The target was a winged helix-turn-helix domain-containing protein from Actinomycetota.

Target sequence: AVLEVGDLRLDTARVEAYRGGRPLSLTPKEFGVLHYLMTRPGHVVSTEELLEHVWDEHTDPFTNTVRVTVGTLRRKLAGDGDSPIETVISRGYRLRGAR

Starting nanobody binder, numbered sequentially along the chain: QVQLQESGGGLVQAGGSLRLSCAASGRTSSIFAMGWFRQAPGKEREFVATIEVSVGLTYYTDSVKGRFTISRDNAKNTVYLQMNSLKPDDTAVYYCAALKNVLGKVGSVSGMDYWGQGTQVTVSS

Predicted starting complex, target first:
Amino acid sequence: AVLEVGDLRLDTARVEAYRGGRPLSLTPKEFGVLHYLMTRPGHVVSTEELLEHVWDEHTDPFTNTVRVTVGTLRRKLAGDGDSPIETVISRGYRLRGAR
Amino acid sequence: QVQLQESGGGLVQAGGSLRLSCAASGRTSSIFAMGWFRQAPGKEREFVATIEVSVGLTYYTDSVKGRFTISRDNAKNTVYLQMNSLKPDDTAVYYCAALKNVLGKVGSVSGMDYWGQGTQVTVSS
Repeated sequence: AVLEVGDLRLDTARVEAYRGGRPLSLTPKEFGVLHYLMTRPGHVVSTEELLEHVWDEHTDPFTNTVRVTVGTLRRKLAGDGDSPIETVISRGYRLRGAR
Repeated sequence: QVQLQESGGGLVQAGGSLRLSCAASGRTSSIFAMGWFRQAPGKEREFVATIEVSVGLTYYTDSVKGRFTISRDNAKNTVYLQMNSLKPDDTAVYYCAALKNVLGKVGSVSGMDYWGQGTQVTVSS
């Protein structure tokens, strides 16, 4: 099964991710965050929502694991350019929709 | 908390069609994917089909590809399984299931967070 948003391509059956054809080497959590954001492009997704759907709603809310994971994911997506994931201050994260 | 209610099971002759429904209630915003598993007498519960409810991405076990179609109606929080070209081997109790975690294995019984009570499908030869 394949999900595409802009130049991002995700093969969920093979657990493969690409940006503009460039293969991405993602950890399971990074893949999960990307997968989740790609199901709602353009929408602001809170840290709490990511904890619930990628980690577990019982995960310690004082952890910064979401911020760290989004950070490494953003860097891998950016390569030498711009990341398609933006921080919406005080609200969460947003994957830019198709351009 | 999510509740799942199946309907649409019954008796049908081989080659026939049947449509199952599964309505979700409760905290339905927590659902990432919904789908169907089945259990024949004396066998383990097995994956049939799953759909990611927000984008409609679908997954099927090989034995039902081309014959079964999973779909959703998000306004009603309901998923459907259209079963065509039914065979006696499709006879089973069909269970609706729902998954909260994007990393959950869609084809795994242990990965599902919520289950319905089941609806019997019997395909006569």

All structures and binding effects here were computed rather than measured, and could be mistaken.

The first design carried p.Val109Glu in the binder's CDR3, where the valine had no lasting contact with the target. The variant was predicted to engage the target about as strongly as the parent sequence (the best design up to that point). The glutamate found no steady partner either, which probably explained why the added charge mattered so little. The parent sequence was retained.

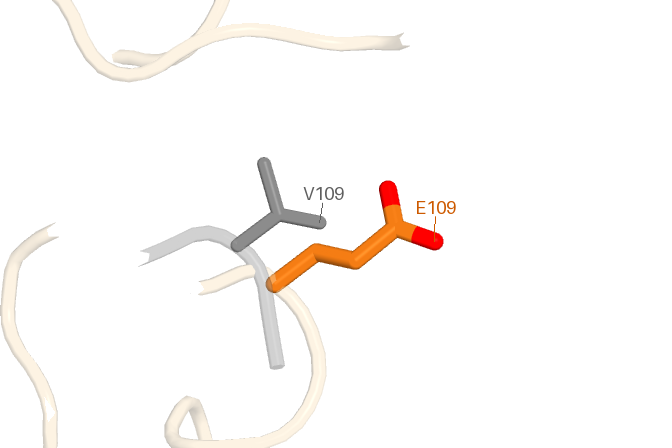
The p.Val109Glu site, with no target residue near enough to draw; close-ups show the old side chain in gray, the new in orange and target residues in blue. Each close-up shows one of several predicted models, with close polar atoms joined by dashes; the discussion ignores those that don't recur across predictions.

The replacement p.Leu103His changed a CDR3 leucine that lay against the target's helical residues Pro28, Lys29, Gly32 and Val54. It was predicted to reduce affinity sharply and was dropped. The complex could not be modelled reliably, but a polar ring plausibly suited this largely nonpolar patch less well than leucine did.

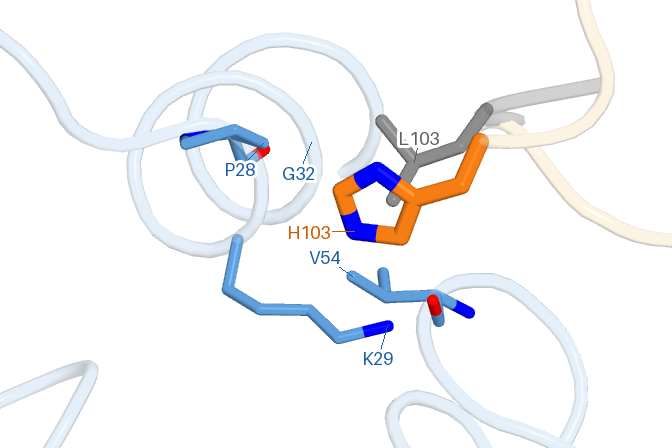
The p.Leu103His site with target Pro28, Lys29, Gly32 and Val54.

In CDR2, p.Tyr59His replaced a tyrosine that rested on the target's loop residues Ala1 and Thr12 and hydrogen-bonded to the latter. The result was weaker predicted binding, so the tyrosine stayed. No dependable pose emerged. Histidine can also form hydrogen bonds, but may have been too short to reach Thr12 while covering Ala1.

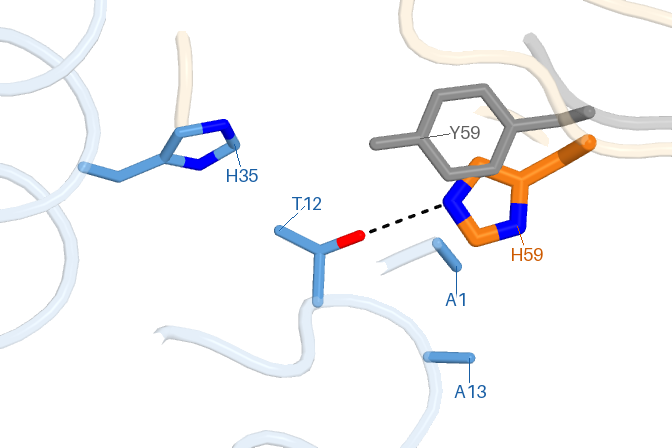
The p.Tyr59His site with target Ala1, Thr12, Ala13 and His35.

Next came p.Lys100Gln in CDR3. The lysine formed a salt bridge with target Glu57, and its backbone hydrogen-bonded to target His53. With glutamine, the binder was expected to hold the target less firmly, and the parent sequence stood. The binder's placement was uncertain, though losing a positive charge beside an acidic residue was a likely cost.

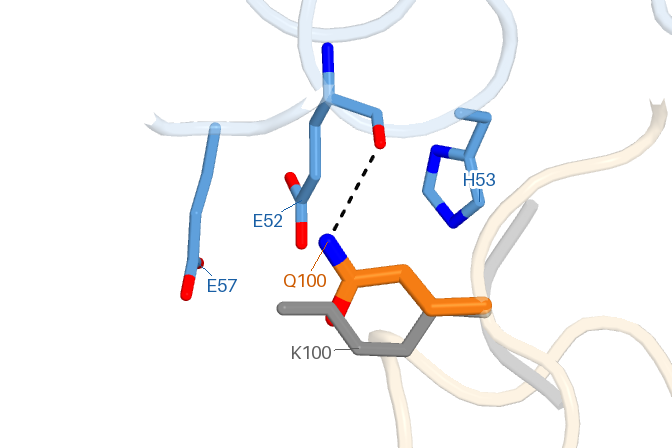
The p.Lys100Gln site with target Glu52, His53 and Glu57.

The p.Glu52Ser design altered the binder's CDR2 glutamate, which hydrogen-bonded to His35 on a target helix. It was predicted to engage the target far less strongly than the parent sequence and was set aside. Its contacts could not be established. Serine, shorter and uncharged, presumably could not stand in as the histidine's partner.

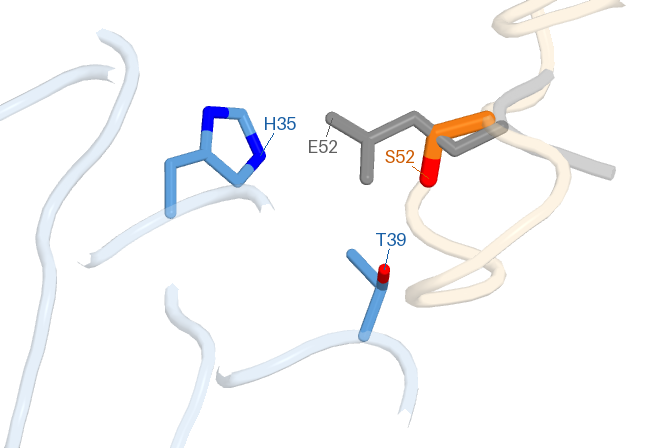
The p.Glu52Ser variant overlaid on the parent pose, with target His35 and Thr39.

With p.Leu57Gly, CDR2 lost a side chain that leaned on target Ala1. This was computed to be a strongly affinity-reducing change, and the leucine was kept. The modelling did not settle on a complex. Glycine offers no side chain for packing and makes a loop more flexible, and either could have contributed.

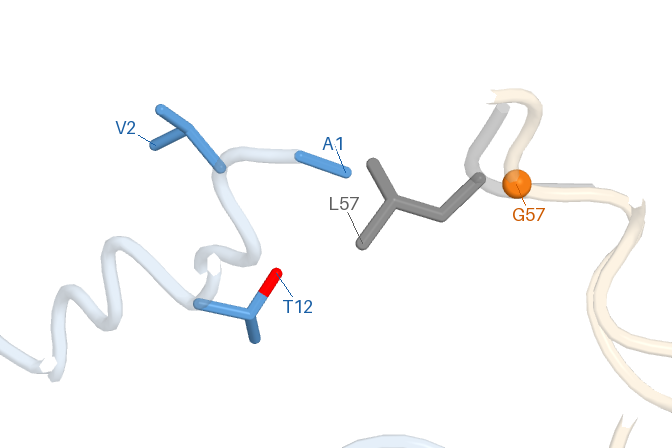
The p.Leu57Gly site with target Ala1, Val2 and Thr12.

The replacement p.Lys100Tyr returned to the CDR3 lysine that paired with target Glu57 and bonded through its backbone to target His53. It produced much weaker predicted binding and was discarded. No trustworthy pose was obtained. Like glutamine, tyrosine removed the charge, and its rigid bulk may have accounted for the larger loss.

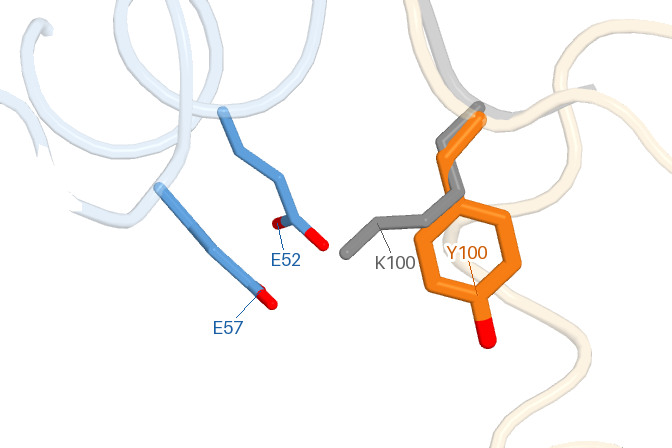
The p.Lys100Tyr variant overlaid on the parent pose, with target Glu52 and Glu57.

In CDR1, p.Phe32Lys exchanged a ring that sat against the target's helical His35, Tyr36 and Thr39 for a flexible, charged chain. The binder was then predicted to hold the target far less firmly, so the phenylalanine remained. The new arrangement was unresolved. Lysine probably could not reproduce the broad, flat contact, and partly burying its charge would have been costly.

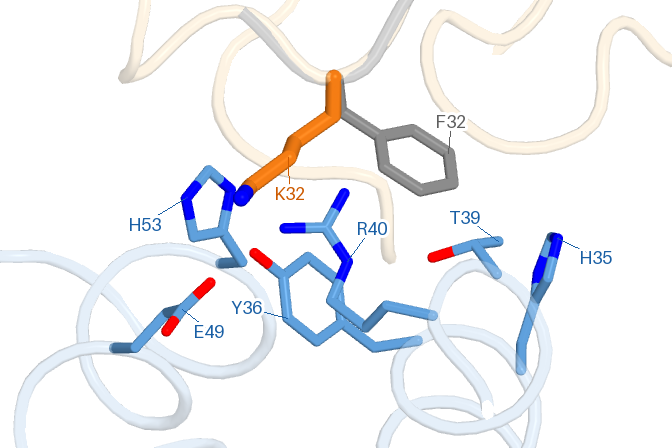
The p.Phe32Lys variant overlaid on the parent pose, with target His35, Tyr36, Thr39, Arg40, Glu49 and His53.

The next design was p.Val102Thr in CDR3. The valine nestled among target Gly32, His35 and Val54 and shared a backbone-to-backbone hydrogen bond with target His53. Modelled engagement was much weaker than for the parent sequence, which was retained. There was no reliable structure to inspect. Since threonine is nearly the same shape as valine, the likely problem was a hydroxyl in a spot that favored a methyl.

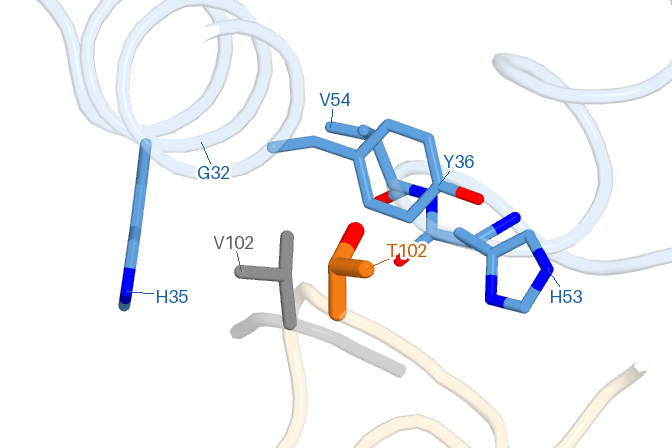
The p.Val102Thr variant overlaid on the parent pose, with target Gly32, His35, Tyr36, His53 and Val54.

The replacement p.Arg27Glu reversed the charge of a CDR1 residue that formed a salt bridge with the target's Glu52. Predicted affinity fell steeply, and the arginine was kept. The variant could not be positioned with confidence, but in the parent pose it would have turned an attractive pair into two repelling acids.

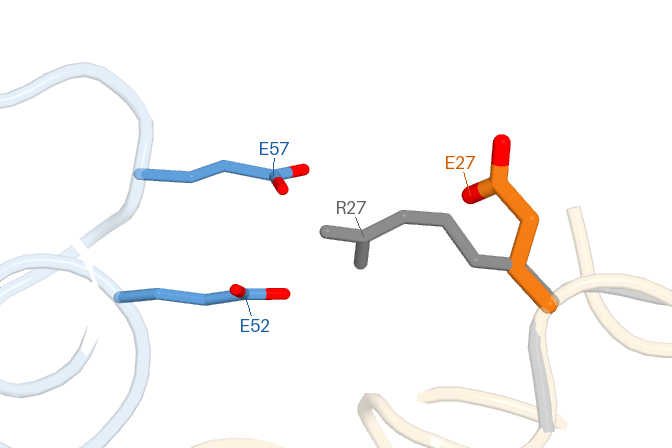
The p.Arg27Glu variant overlaid on the parent pose, with target Glu52 and Glu57.

In p.Leu57Phe, the CDR2 leucine touching target Ala1 became an aromatic residue. This gave far weaker computed binding and was not carried forward. The pose was again uncertain. Taken with the glycine result, it suggested that the site needed something close to leucine's size and shape, and that hydrophobicity alone was not enough.

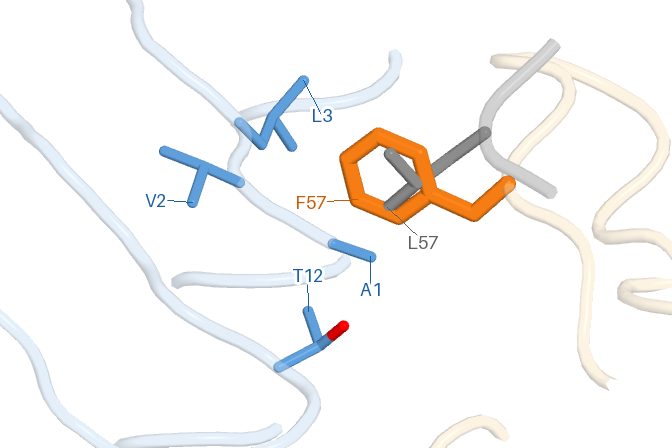
The p.Leu57Phe site with target Ala1, Val2, Leu3 and Thr12.

The p.Ser54Gly design removed a CDR2 side chain that only grazed target Thr39 and Arg40. The binder was predicted to hold the target more firmly, and this design became the parent sequence. The glycine merely brushed Thr39, but contacts appeared elsewhere. Binder Val55 made a backbone-to-backbone hydrogen bond with target Thr39, binder Leu57 reached Leu3 on a target strand, and the backbone of binder Ser29 bonded to target His53. Glycine's small size and backbone freedom may have let the loop settle closer.

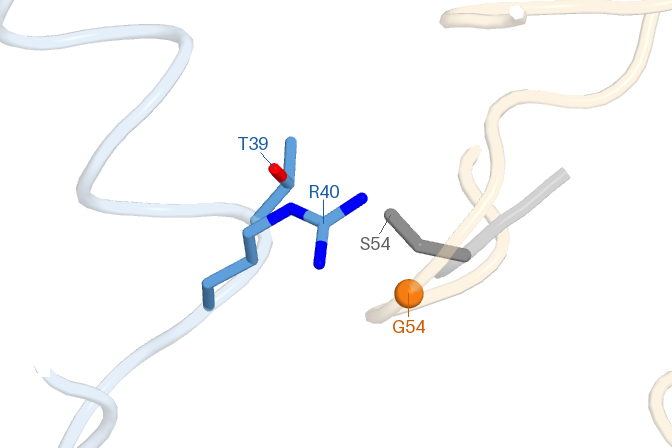
The p.Ser54Gly site with target Thr39 and Arg40.

On that background, p.Val53Thr changed the neighboring CDR2 valine, which was only in glancing contact with target Thr39 and Arg40. The variant was predicted to engage the target more strongly and became the parent sequence in turn. The threonine hydrogen-bonded to Arg40, in a target loop. The same exchange that had been costly at binder position 102 probably helped here because the hydroxyl had a polar partner and little packing was at stake.

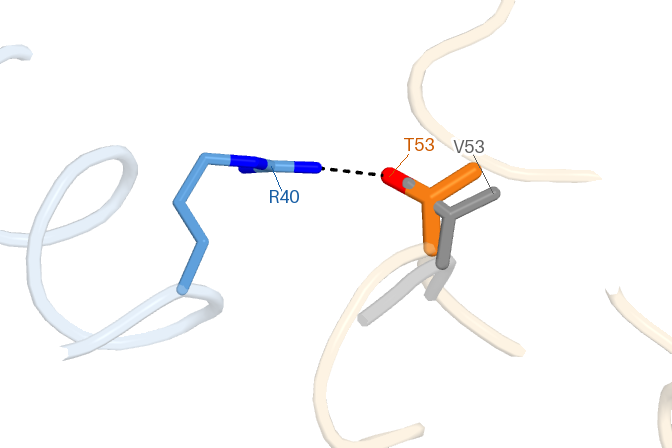
The p.Val53Thr site with target Arg40.

In CDR3, p.Asn101Leu replaced an asparagine that hydrogen-bonded to the backbone of target Val54 and Trp55 and also lay against Val54. It was computed to lower affinity greatly and was not adopted. The binder shifted, leaving the leucine against target His53 and Asp56. A leucine side chain cannot form hydrogen bonds, so the loop had probably lost an anchor that packing could not replace.

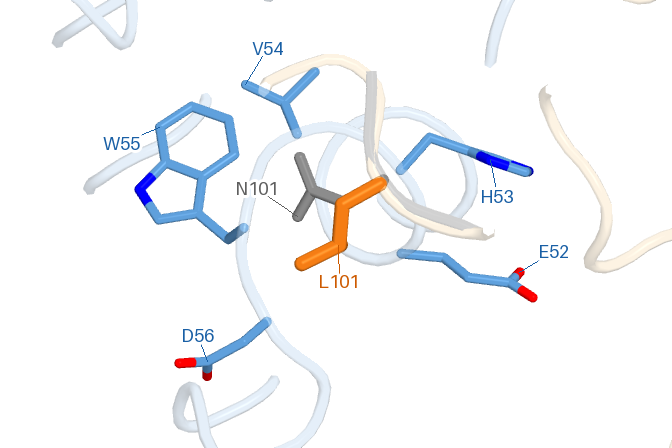
The p.Asn101Leu site with target Glu52, His53, Val54, Trp55 and Asp56.

The replacement p.Asn101Asp put an acid of nearly identical shape in place of the same asparagine, the partner of the target's Val54 and Trp55 backbone. Much weaker binding was predicted, and the parent sequence was unchanged. No well-defined complex resulted. Aspartate, like leucine, lacks a side-chain hydrogen-bond donor, which pointed to the amide as the important feature. Its charge may also have been unwelcome near the target's acidic residues.

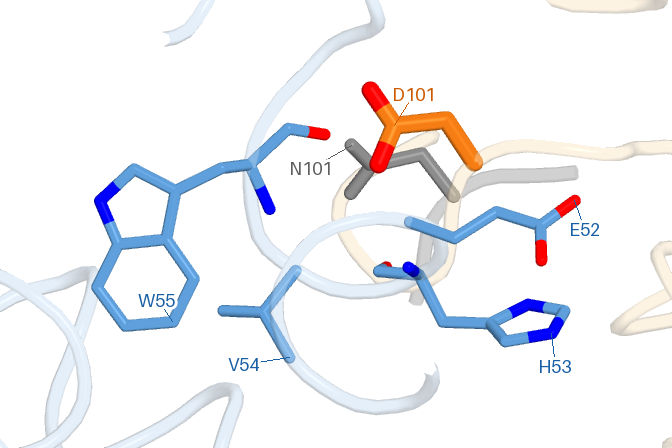
The p.Asn101Asp variant overlaid on the parent pose, with target Glu52, His53, Val54 and Trp55.

The p.Val102Phe design enlarged the CDR3 valine, which in this parent sequence touched target Gly32, His35, Tyr36 and Val54 and kept its backbone bond to target His53. The binder was expected to hold the target far less firmly, so the valine stayed. Its binding mode could not be pinned down, but the ring was probably too large. Together with the threonine result, this suggested a snug, nonpolar pocket.

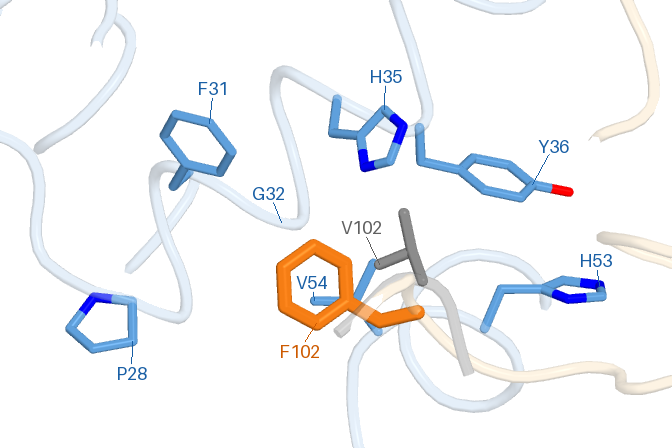
The p.Val102Phe site with target Pro28, Phe31, Gly32, His35, Tyr36, His53 and Val54.

The best design overall was p.Val53Thr/p.Ser54Gly. It had a confidently modelled interface and was predicted to bind far better than the starting nanobody.

Final sequence: QVQLQESGGGLVQAGGSLRLSCAASGRTSSIFAMGWFRQAPGKEREFVATIETGVGLTYYTDSVKGRFTISRDNAKNTVYLQMNSLKPDDTAVYYCAALKNVLGKVGSVSGMDYWGQGTQVTVSS

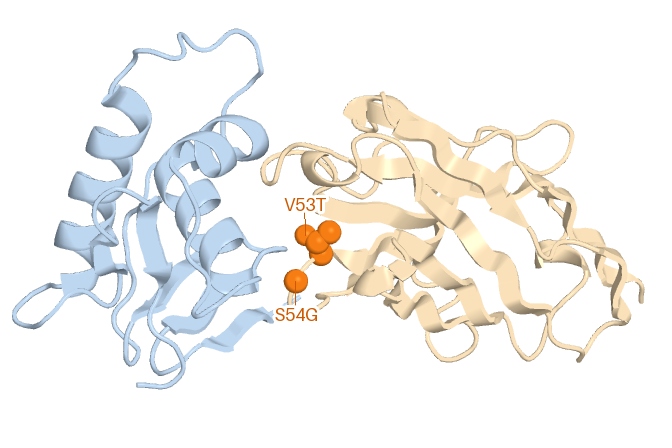
The final complex, with the target in pale blue, the binder in pale orange and the side chains that differ from the start as orange spheres.

Overall, the predictions favored closely fitted nonpolar side chains on the target's helical face: binder Phe32 against His35, Tyr36 and Thr39, a small Val102 beside Gly32 and Val54, and Leu103 over Pro28 and Gly32. Near the start of the target chain, they favored binder Leu57 against Ala1 and Leu3, and Tyr59 reaching Thr12.

The preferred polar residues each matched a partner. Binder Arg27 paired with target Glu52, binder Glu52 with target His35, and the amide of binder Asn101 with the target backbone at Val54 and Trp55. Lysine was favored at binder position 100, although its salt bridge to target Glu57 was not seen in the final model. Both predicted gains came where CDR2 had scarcely touched the target, from a hydroxyl at position 53 facing target Arg40 and a glycine at position 54 beside target Thr39.

The predictions argued against polar or charged groups at the binder's packing positions 32, 102 and 103, aromatic bulk at 57, 100 or 102, shorter side chains at 52, 57 or 59, an acid at 27, and loss of the amide at 101.